# A nanobody on the helical face of a diguanylate cyclase

The surface covered here is a run of helix with a strand edge and the chain's tail beside it. Small and greasy side chains form its middle, and charged ones ring them. It belongs to a diguanylate cyclase from Rhodanobacteraceae, an enzyme of the family that makes the bacterial signal cyclic di-GMP; the sequence shown may be one domain of it. The binder is a nanobody, a single antibody domain that reaches its target mainly through three loops.

Structures and outcomes alike are computed here, and none of them has been measured.

Target: MADHRDLGGSVFVAELERAQAEATTLRSPLSLLVIDIDHFKQINDQHGHAIGDRCLIGFSEQLRHVFAGLGELPARLGGEEFAVLLPGHREAQATLRAEAFRVGLAAAAVVPELPELRIRVSIGVAEFTPERHTGNDAFLIEADRALYRAKYEGRDRVCPASMSRT

Starting binder: QVQLVETGGGLVQAGGSLRLSCAASGNIFRILAAGWFRQAPGKQRELVAAIDRDGSTSYADSVKGRFTISRDNTKGSVYLQMNSLKPEDTAVYYCAALVKNVGGRTRTYWGRGTQVTVSS

Folding the sequences together gives this model.
């Protein structure tokens, strides 16, 4: 996992498109996490932007450490928003790995000089379904809607997209 | 409010089998996803098996063909059948479940873990 893939933007979009095509061709599972750091503005307001930036660096290190499997791609979408592309993962598998990450992050001191500063995240999870994800952004949009639900339900949680389907 | 309790761990010789059970109790409307993690000393907690709401299963490559996850929706129980055990399967095994509570909130719960030790 090269760190140039953490630059986000066009690299992540290209890999997202490639992974969807591969999953369609191979009929293999593919899941996506979209992650937002809860209350990041408050961290900046209370500790300054230098500490906020160190939080983002420490967070990114944790994300790469946990999601280091073959083909797994953590990326920064911008600001305090991140994503993880998980080839070979069904929604339940991705959801539970996201939960393990969330719990582990809350127990970690991502800025060692401020060990009491703990980071909480909201996470949306979607599984790629070629039949439903026919537009350029449909897969990412579904994961983002699940993230929005996690925030709406009170933050500090993981919400799979399927919880909205009856 | 919700408790997950693992049973079935213990000491077993290589090649043997164990069946882990995870009993869920409390304010449960629906289990949306459940799974088994394991953690050996000095290692990260690893998801080994997961089962979704519709019964679809998934496994880590290291346990495929040897481990089987299942659930009993009437009892609210989740099981892990572990066959052909190897010393590298030695770990504390944790049950986890994403639960929709009565009242509509959704939260993941974890058990306290059960030790599995596989001797050579």

Residues are counted straight along each chain, not by an antibody scheme. In the starting model, the binder's first loop places Leu32 against the target's Met163 and Ala33 against its Ala92. The second loop rests Ala50 and Ser58 on Gln93. In the third, Leu98 meets Pro160, the backbone of Thr106 hydrogen-bonds to Arg157, and Thr108 hydrogen-bonds to Glu99. Framework residues Phe37, Leu47 and Trp110 cover the helix around Leu96 and Ala100, with Gln44 against His65.

Each candidate below changes the template, which is the best-ranked design at that point.

## The second loop and the root of the third

The first candidate has one swap, Ser58 to Asp, in the binder's second loop. It is predicted to bind far more weakly, and the template stays as it is. Ser58 rests on the target's Gln93, with Arg90 nearby. An acid near an arginine looks reasonable on paper, but the model finds no dependable placement for this candidate, so the contacts do not explain the drop.

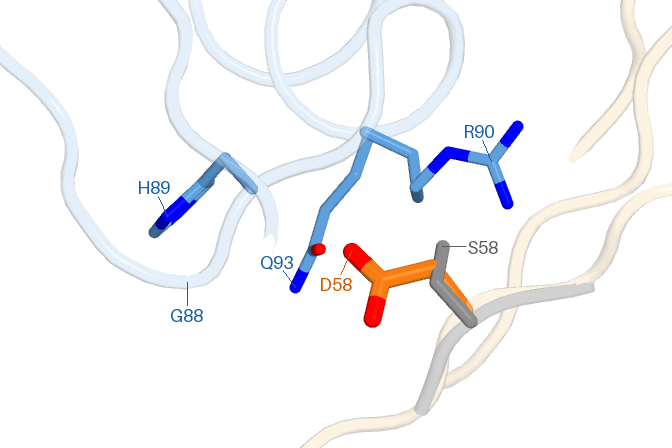
Ser58 to Asp, with the old side chain gray, the new one orange and the target's Gly88, His89, Arg90 and Gln93 blue, the variant laid onto the earlier pose. The close-ups each come from a single predicted structure, whose polar contacts are dashed; the text goes by what most predictions agree on, which may be fewer bonds.

The next candidate carries Ala96 to Gly, at the root of the third loop. It ranks far worse, and the template is unchanged. The binder's Ala96 only grazes the target's Leu96, and with Gly96 the predicted placement becomes unreliable. Glycine removes a single small methyl group, and losing so light a contact does not account for so large a fall.

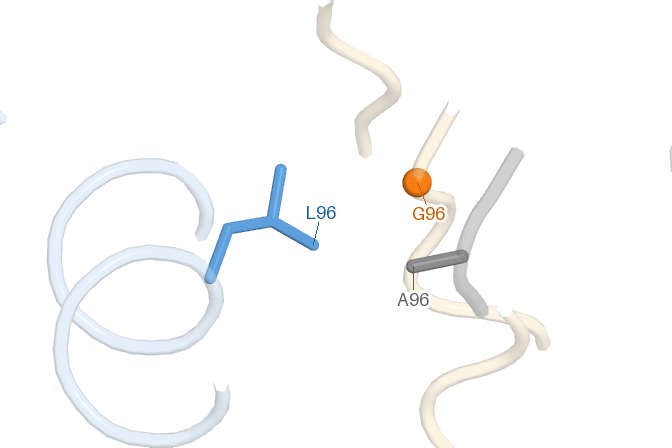
Ala96 to Gly in the binder, beside the target's Leu96.

Arg53 to Leu is a swap in the second loop. It is expected to hurt, and Arg53 stays in the template. Arg53 lightly meets the target's Ser162, Arg165 and Thr166, while the Leu53 version has no placement to trust. One inference is that a greasy side chain suits this polar edge less well than a long polar one.

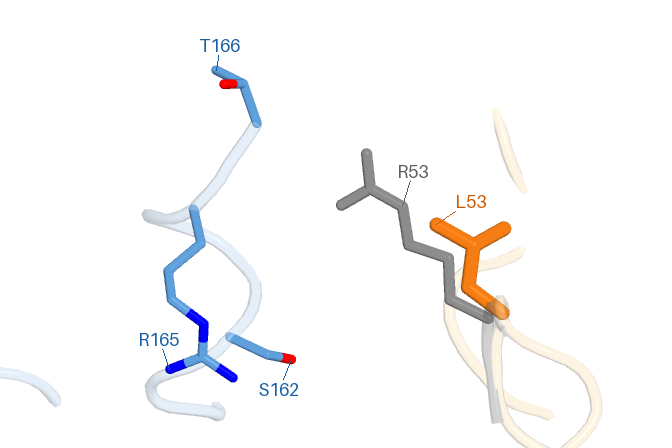
Arg53 to Leu near the target's Ser162, Arg165 and Thr166, the variant laid onto the earlier pose.

## The third loop beside Arg157

Thr106 to Ser changes the far part of the third loop. This candidate is more likely to bind, by the model, and Ser106 enters the template. The contacts do not show why. Thr106's backbone hydrogen bond to the target's Arg157 gives way to light contact with Arg157 and Met163, and Thr108 loses its hydrogen bond to Glu99. The smaller side chain may simply fit more easily, though that is only an inference.

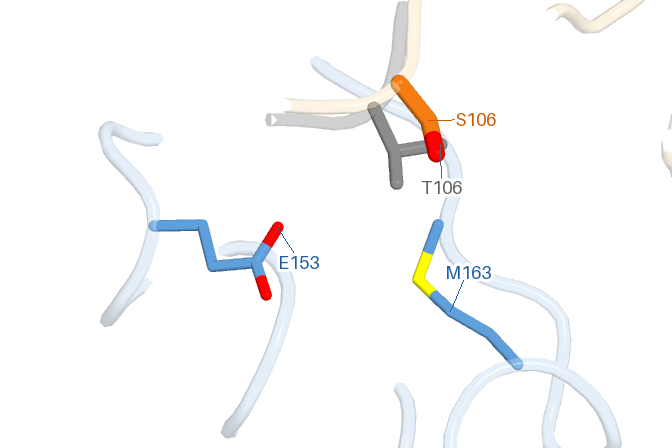
Thr106 to Ser, with the target's Glu153 and Met163.

Three swaps come together in the next candidate: Ile51 to Val and Tyr59 to Trp in and beside the second loop, and Ser106 to Gly in the third. Computed binding stays about level, and the template keeps its own residues. Val51 and Trp59 touch the target's Ala92 and Gln93 as lightly as Ile51 and Tyr59 did, and Gly106 still brushes Arg157 and Met163, now with Glu153. Elsewhere, Arg53 and Lys100 gain hydrogen bonds to the backbone of Thr166 and Met163, and Leu98 reaches Met163. These gains bring no predicted advantage, and the separate effects of the swaps remain unknown.

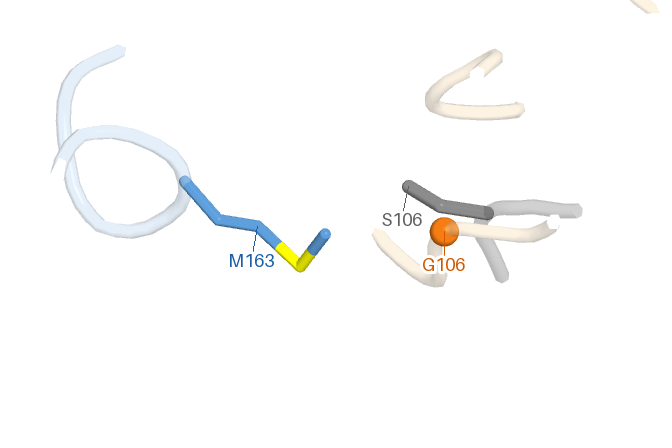
Ser106 to Gly, close to the target's Met163.

## The second loop facing Arg90

Ser58 to Asp returns, now on the template with Ser106. The candidate again ranks far worse, and Ser58 is kept. As before, the model gives no reliable placement, so whether Asp58 could pair with the target's Arg90 cannot be read from it. The change at position 106 does not make this acid acceptable.

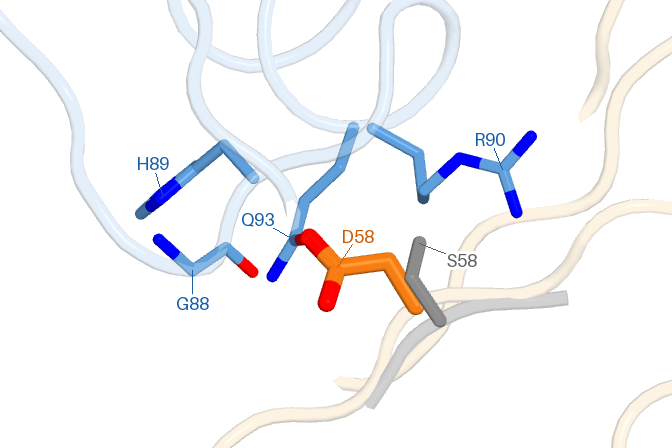
Ser58 to Asp on the template with Ser106, near the target's Gly88, His89, Arg90 and Gln93, the variant laid onto the earlier pose.

Another candidate combines Arg53 to Asn, Ser56 to Lys and Ser58 to Tyr, all in the second loop. Computed binding goes down sharply, and none of the three is carried forward. In the template, Arg53 lightly touches the target's Ser162 and Arg165, Ser56 grazes Arg90, and Ser58 lies on Gln93. The combined version has no trustworthy placement. A positive Lys56 near the positive Arg90 is a plausible source of trouble, but the three swaps cannot be separated.

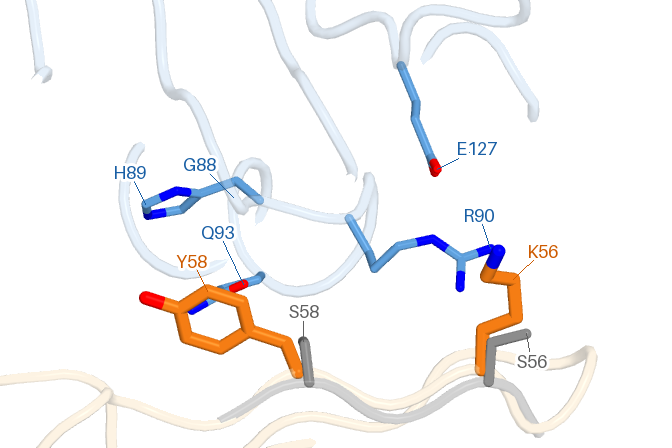
Ser58 to Tyr and Ser56 to Lys near the target's Gly88, His89, Arg90, Gln93 and Glu127, the variant laid onto the earlier pose.

## The first loop over the helix

Ala34 to Arg is a swap in the first loop. It is expected to hurt badly, and Ala34 stays. Ala34 sits lightly beside the target's Leu96, and the Arg34 version loses any dependable placement. A long, charged side chain is probably a poor match for a greasy neighbor like Leu96.

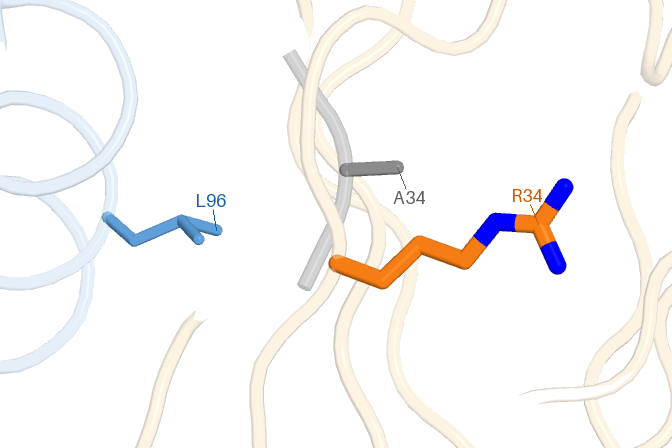
Ala34 to Arg beside the target's Leu96.

Next along the chain, Gly35 to Val gives a candidate that ranks worse, and the template keeps its glycine. Gly35 just touches the target's Leu96. With Val35, the model moves the binder to a different placement, where the new side chain lies against Ser10. The likely reading is that there is little room for added bulk at this position in the original placement.

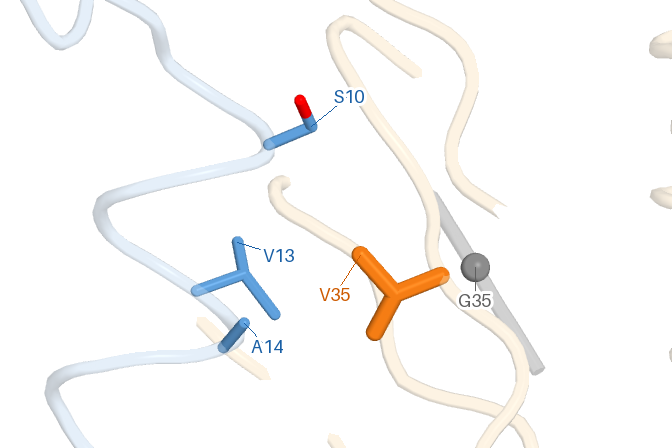
Gly35 to Val near the target's Ser10, Val13 and Ala14, the old binder laid onto the new pose.

Ala33 to Ile also lies in the first loop. The candidate is predicted to bind more tightly, and Ile33 joins Ser106 in the template. Ala33 covers only the target's Ala92, whereas Ile33 reaches Ala92, Thr95, Leu96 and Pro160. The larger greasy side chain probably helps by covering more of this mostly nonpolar patch.

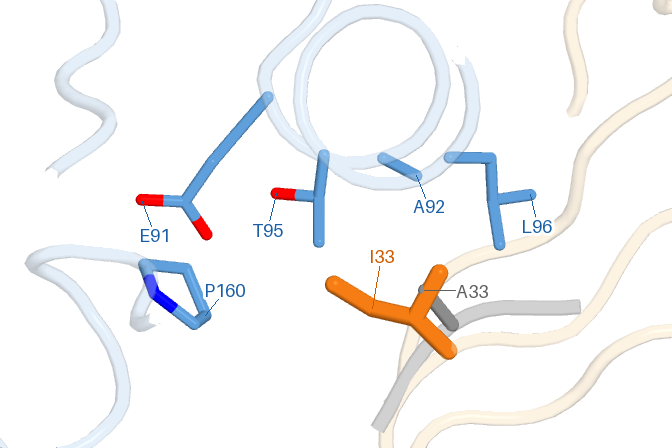
Ala33 to Ile over the target's Glu91, Ala92, Thr95, Leu96 and Pro160.

## The third loop between Pro160 and Glu153

With Ser106 to Val, the third loop changes again. The candidate is less likely to bind, by the model, so Ser106 remains. In the current template, Ser106 lies on the target's Met163 and its backbone hydrogen-bonds to Arg157. Val106 keeps the first contact and loses the second. Since Thr106 also ranks below Ser106, a bulkier side chain may be what this spot resists.

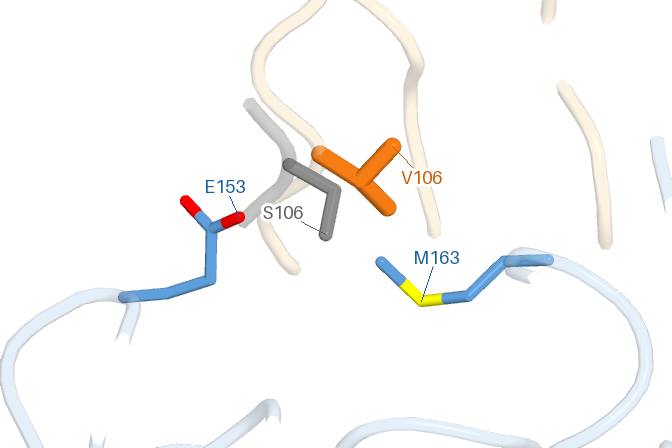
Ser106 to Val, with the target's Glu153 and Met163.

Leu98 to Gln alters the third loop nearer its root. It ranks far worse, and Leu98 is retained. Leu98 sits firmly against the target's Pro160; Gln98 has only light contact with Thr95, Val158, Pro160 and Met163. Ser106 and Trp110 also lose hydrogen bonds to Arg157 and Glu99, and the binder's Asp52 comes near Glu91, which has the same charge. A polar side chain is probably a weak substitute for leucine against this greasy surface.

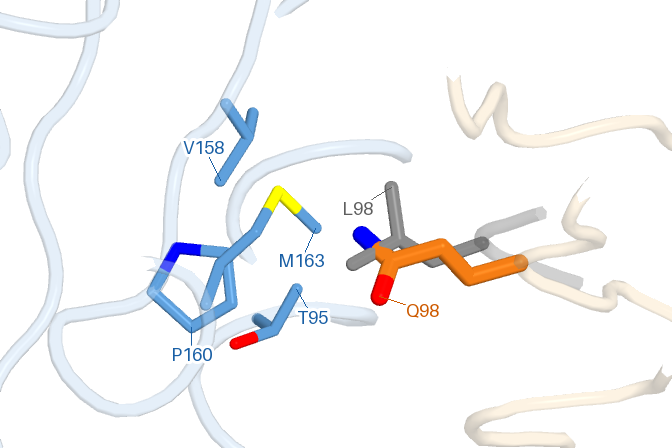
Leu98 to Gln near the target's Thr95, Val158, Pro160 and Met163.

## The second loop around Arg90 and Gln93

Here Ser58 to Asp is made on a template that holds both Ser106 and Ile33. This time the swap is expected to help, and Asp58 is carried forward. It keeps the contact with the target's Gln93 and adds a salt bridge with Arg90, a pairing of opposite charges that probably accounts for the gain. Of the template's changes, only Ile33 is new since the previous attempt, so it may be what lets the acid settle, although the contacts do not show how.

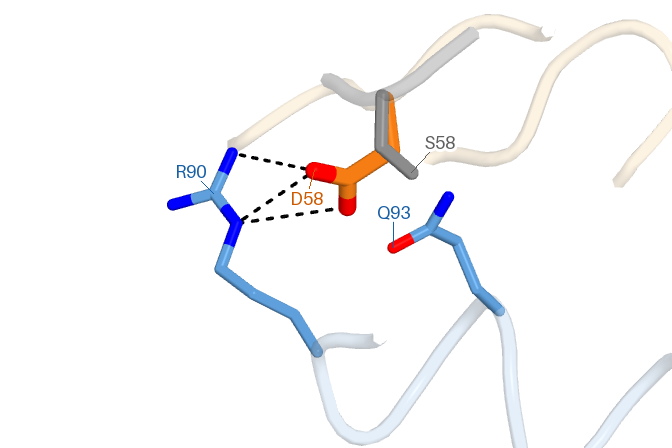
Ser58 to Asp on the template with Ile33, beside the target's Arg90 and Gln93.

Gly55 to Ser, at the turn of the same loop, leaves computed binding about where it was, and the template keeps Gly55. Neither residue has a lasting contact with the target. A small polar side chain that meets nothing would be expected to change little.

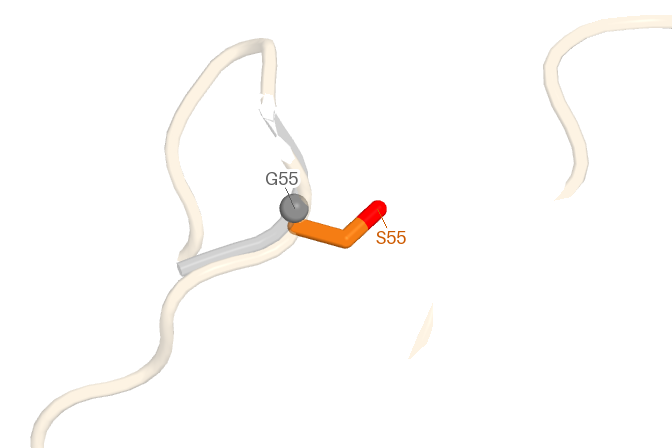
Gly55 to Ser, with no target residue close enough to be drawn.

## All three loops at the rim

The following candidate joins Leu32 to Tyr in the first loop, Ser56 to Ile in the second and Arg105 to Thr in the third. It ranks better, and all three swaps enter the template. Leu32 touches the target's Met163; Tyr32 covers Met163 and Pro160 and hydrogen-bonds to Ser162 and to the backbone of Ser162 and Met163. Ile56 lies against Arg90, which Ser56 only grazed. Arg105 gives up a hydrogen bond to the backbone of Glu153 but also its closeness to the like-charged Arg157, and Thr105 touches both lightly. Tyrosine's mix of aromatic ring and polar group suits its new contacts, yet the gain belongs to the set, not to any one swap.

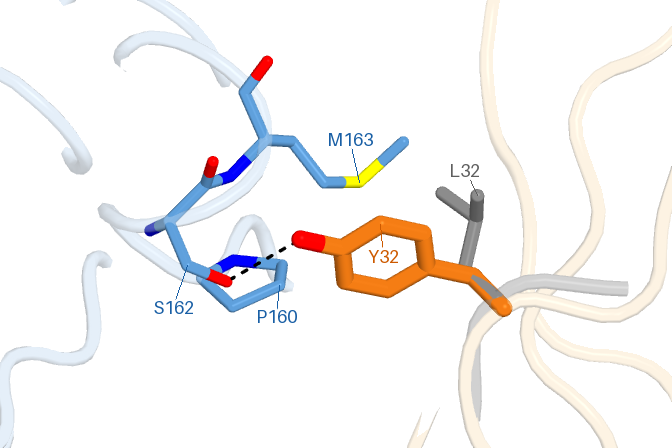
Leu32 to Tyr against the target's Pro160, Ser162 and Met163.

## The first loop root and the tip of the third

Gly35 to Tyr puts a large aromatic side chain at the root of the first loop. It is predicted to bind far more weakly, and Gly35 stays. The glycine's light contact with the target's Leu96 is replaced by no dependable placement at all. As with Val35, added bulk is the probable problem.

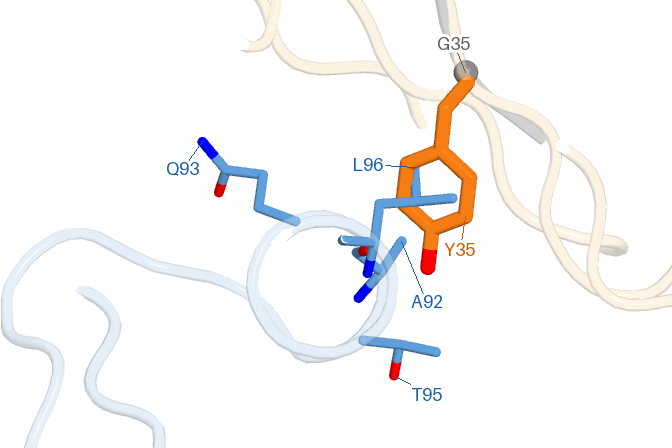
Gly35 to Tyr near the target's Ala92, Gln93, Thr95 and Leu96, the variant laid onto the earlier pose.

Gly104 to Trp changes the third loop near its tip. Computed binding is essentially unchanged, and the template keeps Gly104. Despite the great difference in size, Trp104 touches the target's Glu153 as lightly as Gly104 does. The bulk appears to gain no useful surface to cover.

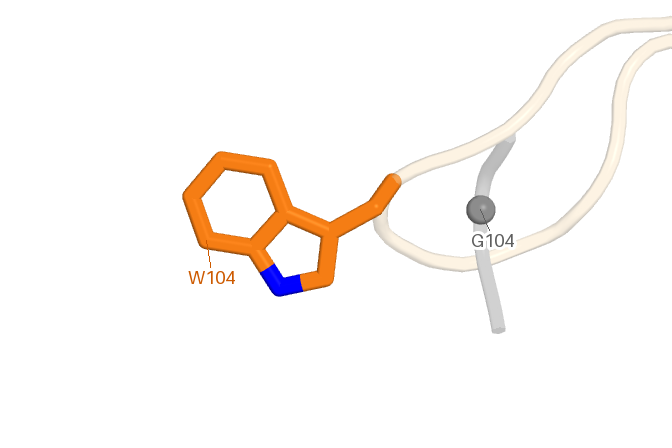
Gly104 to Trp, the old binder laid onto the new pose, with no target residue close enough to be drawn.

One more candidate brings together Ile33 to Trp in the first loop, Arg53 to Ile in the second and Thr108 to Lys in the third. It ranks far worse, and the template is left alone. The swaps replace residues that rest on the target's Ala92, Thr95, Leu96 and Pro160 (Ile33), Thr166 (Arg53) and Glu99 (Thr108), and the model no longer finds a reliable placement. Trp33 may be too large for the space Ile33 fills, but no single swap can be blamed.

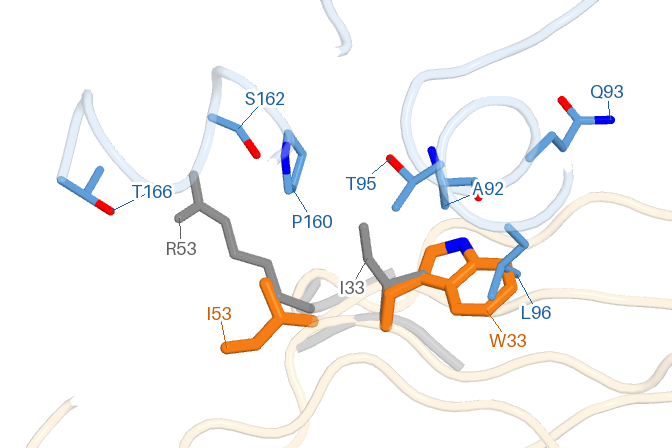
Ile33 to Trp and Arg53 to Ile near the target's Ala92, Gln93, Thr95, Leu96, Pro160, Ser162 and Thr166, the variant laid onto the earlier pose.

## The whole interface

The best-ranked design is therefore the template with Tyr32, Ile33, Ile56, Asp58, Thr105 and Ser106. It ranks far better than the starting binder, and its predicted placement is a confident one.

Best design: QVQLVETGGGLVQAGGSLRLSCAASGNIFRIYIAGWFRQAPGKQRELVAAIDRDGITDYADSVKGRFTISRDNTKGSVYLQMNSLKPEDTAVYYCAALVKNVGGTSRTYWGRGTQVTVSS

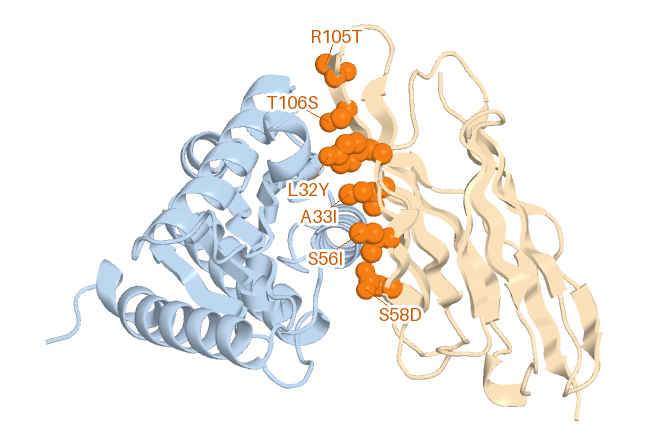
The whole complex, with the target pale blue, the binder pale orange and the side chains that differ from the start shown as orange spheres.

## What this target wants from a binder

The predictions favor a greasy center with matched polar contacts around it. At position 33, isoleucine suits the patch formed by the target's Ala92, Thr95, Leu96 and Pro160; tryptophan there appears only in a losing combination. Leucine at 98 is worth keeping against Pro160 and Met163, where glutamine does poorly. Tyrosine at 32 looks promising beside Ser162 and Met163, though it is tested only with other swaps.

Near the target's Arg90, an acid at 58 is favored once Ile33 is present, and twice disfavored before that. Isoleucine at 56 belongs to a winning set and lysine to a losing one, so avoiding extra positive charge there is sensible but unproven. Arginine at 53 is the safer choice: leucine alone hurts, and asparagine and isoleucine occur only in losing sets.

Serine is favored at 106 over threonine and valine; glycine ranks level in a mixed candidate. Small residues should stay at 34 and 35, and alanine at 96. Positions 55 and 104 offer little to gain from the swaps seen here. Phe37, Gln44, Leu47 and Trp110 carry much of the modelled framework contact, but no swap tests them, so keeping them is a cautious choice, not a demonstrated need.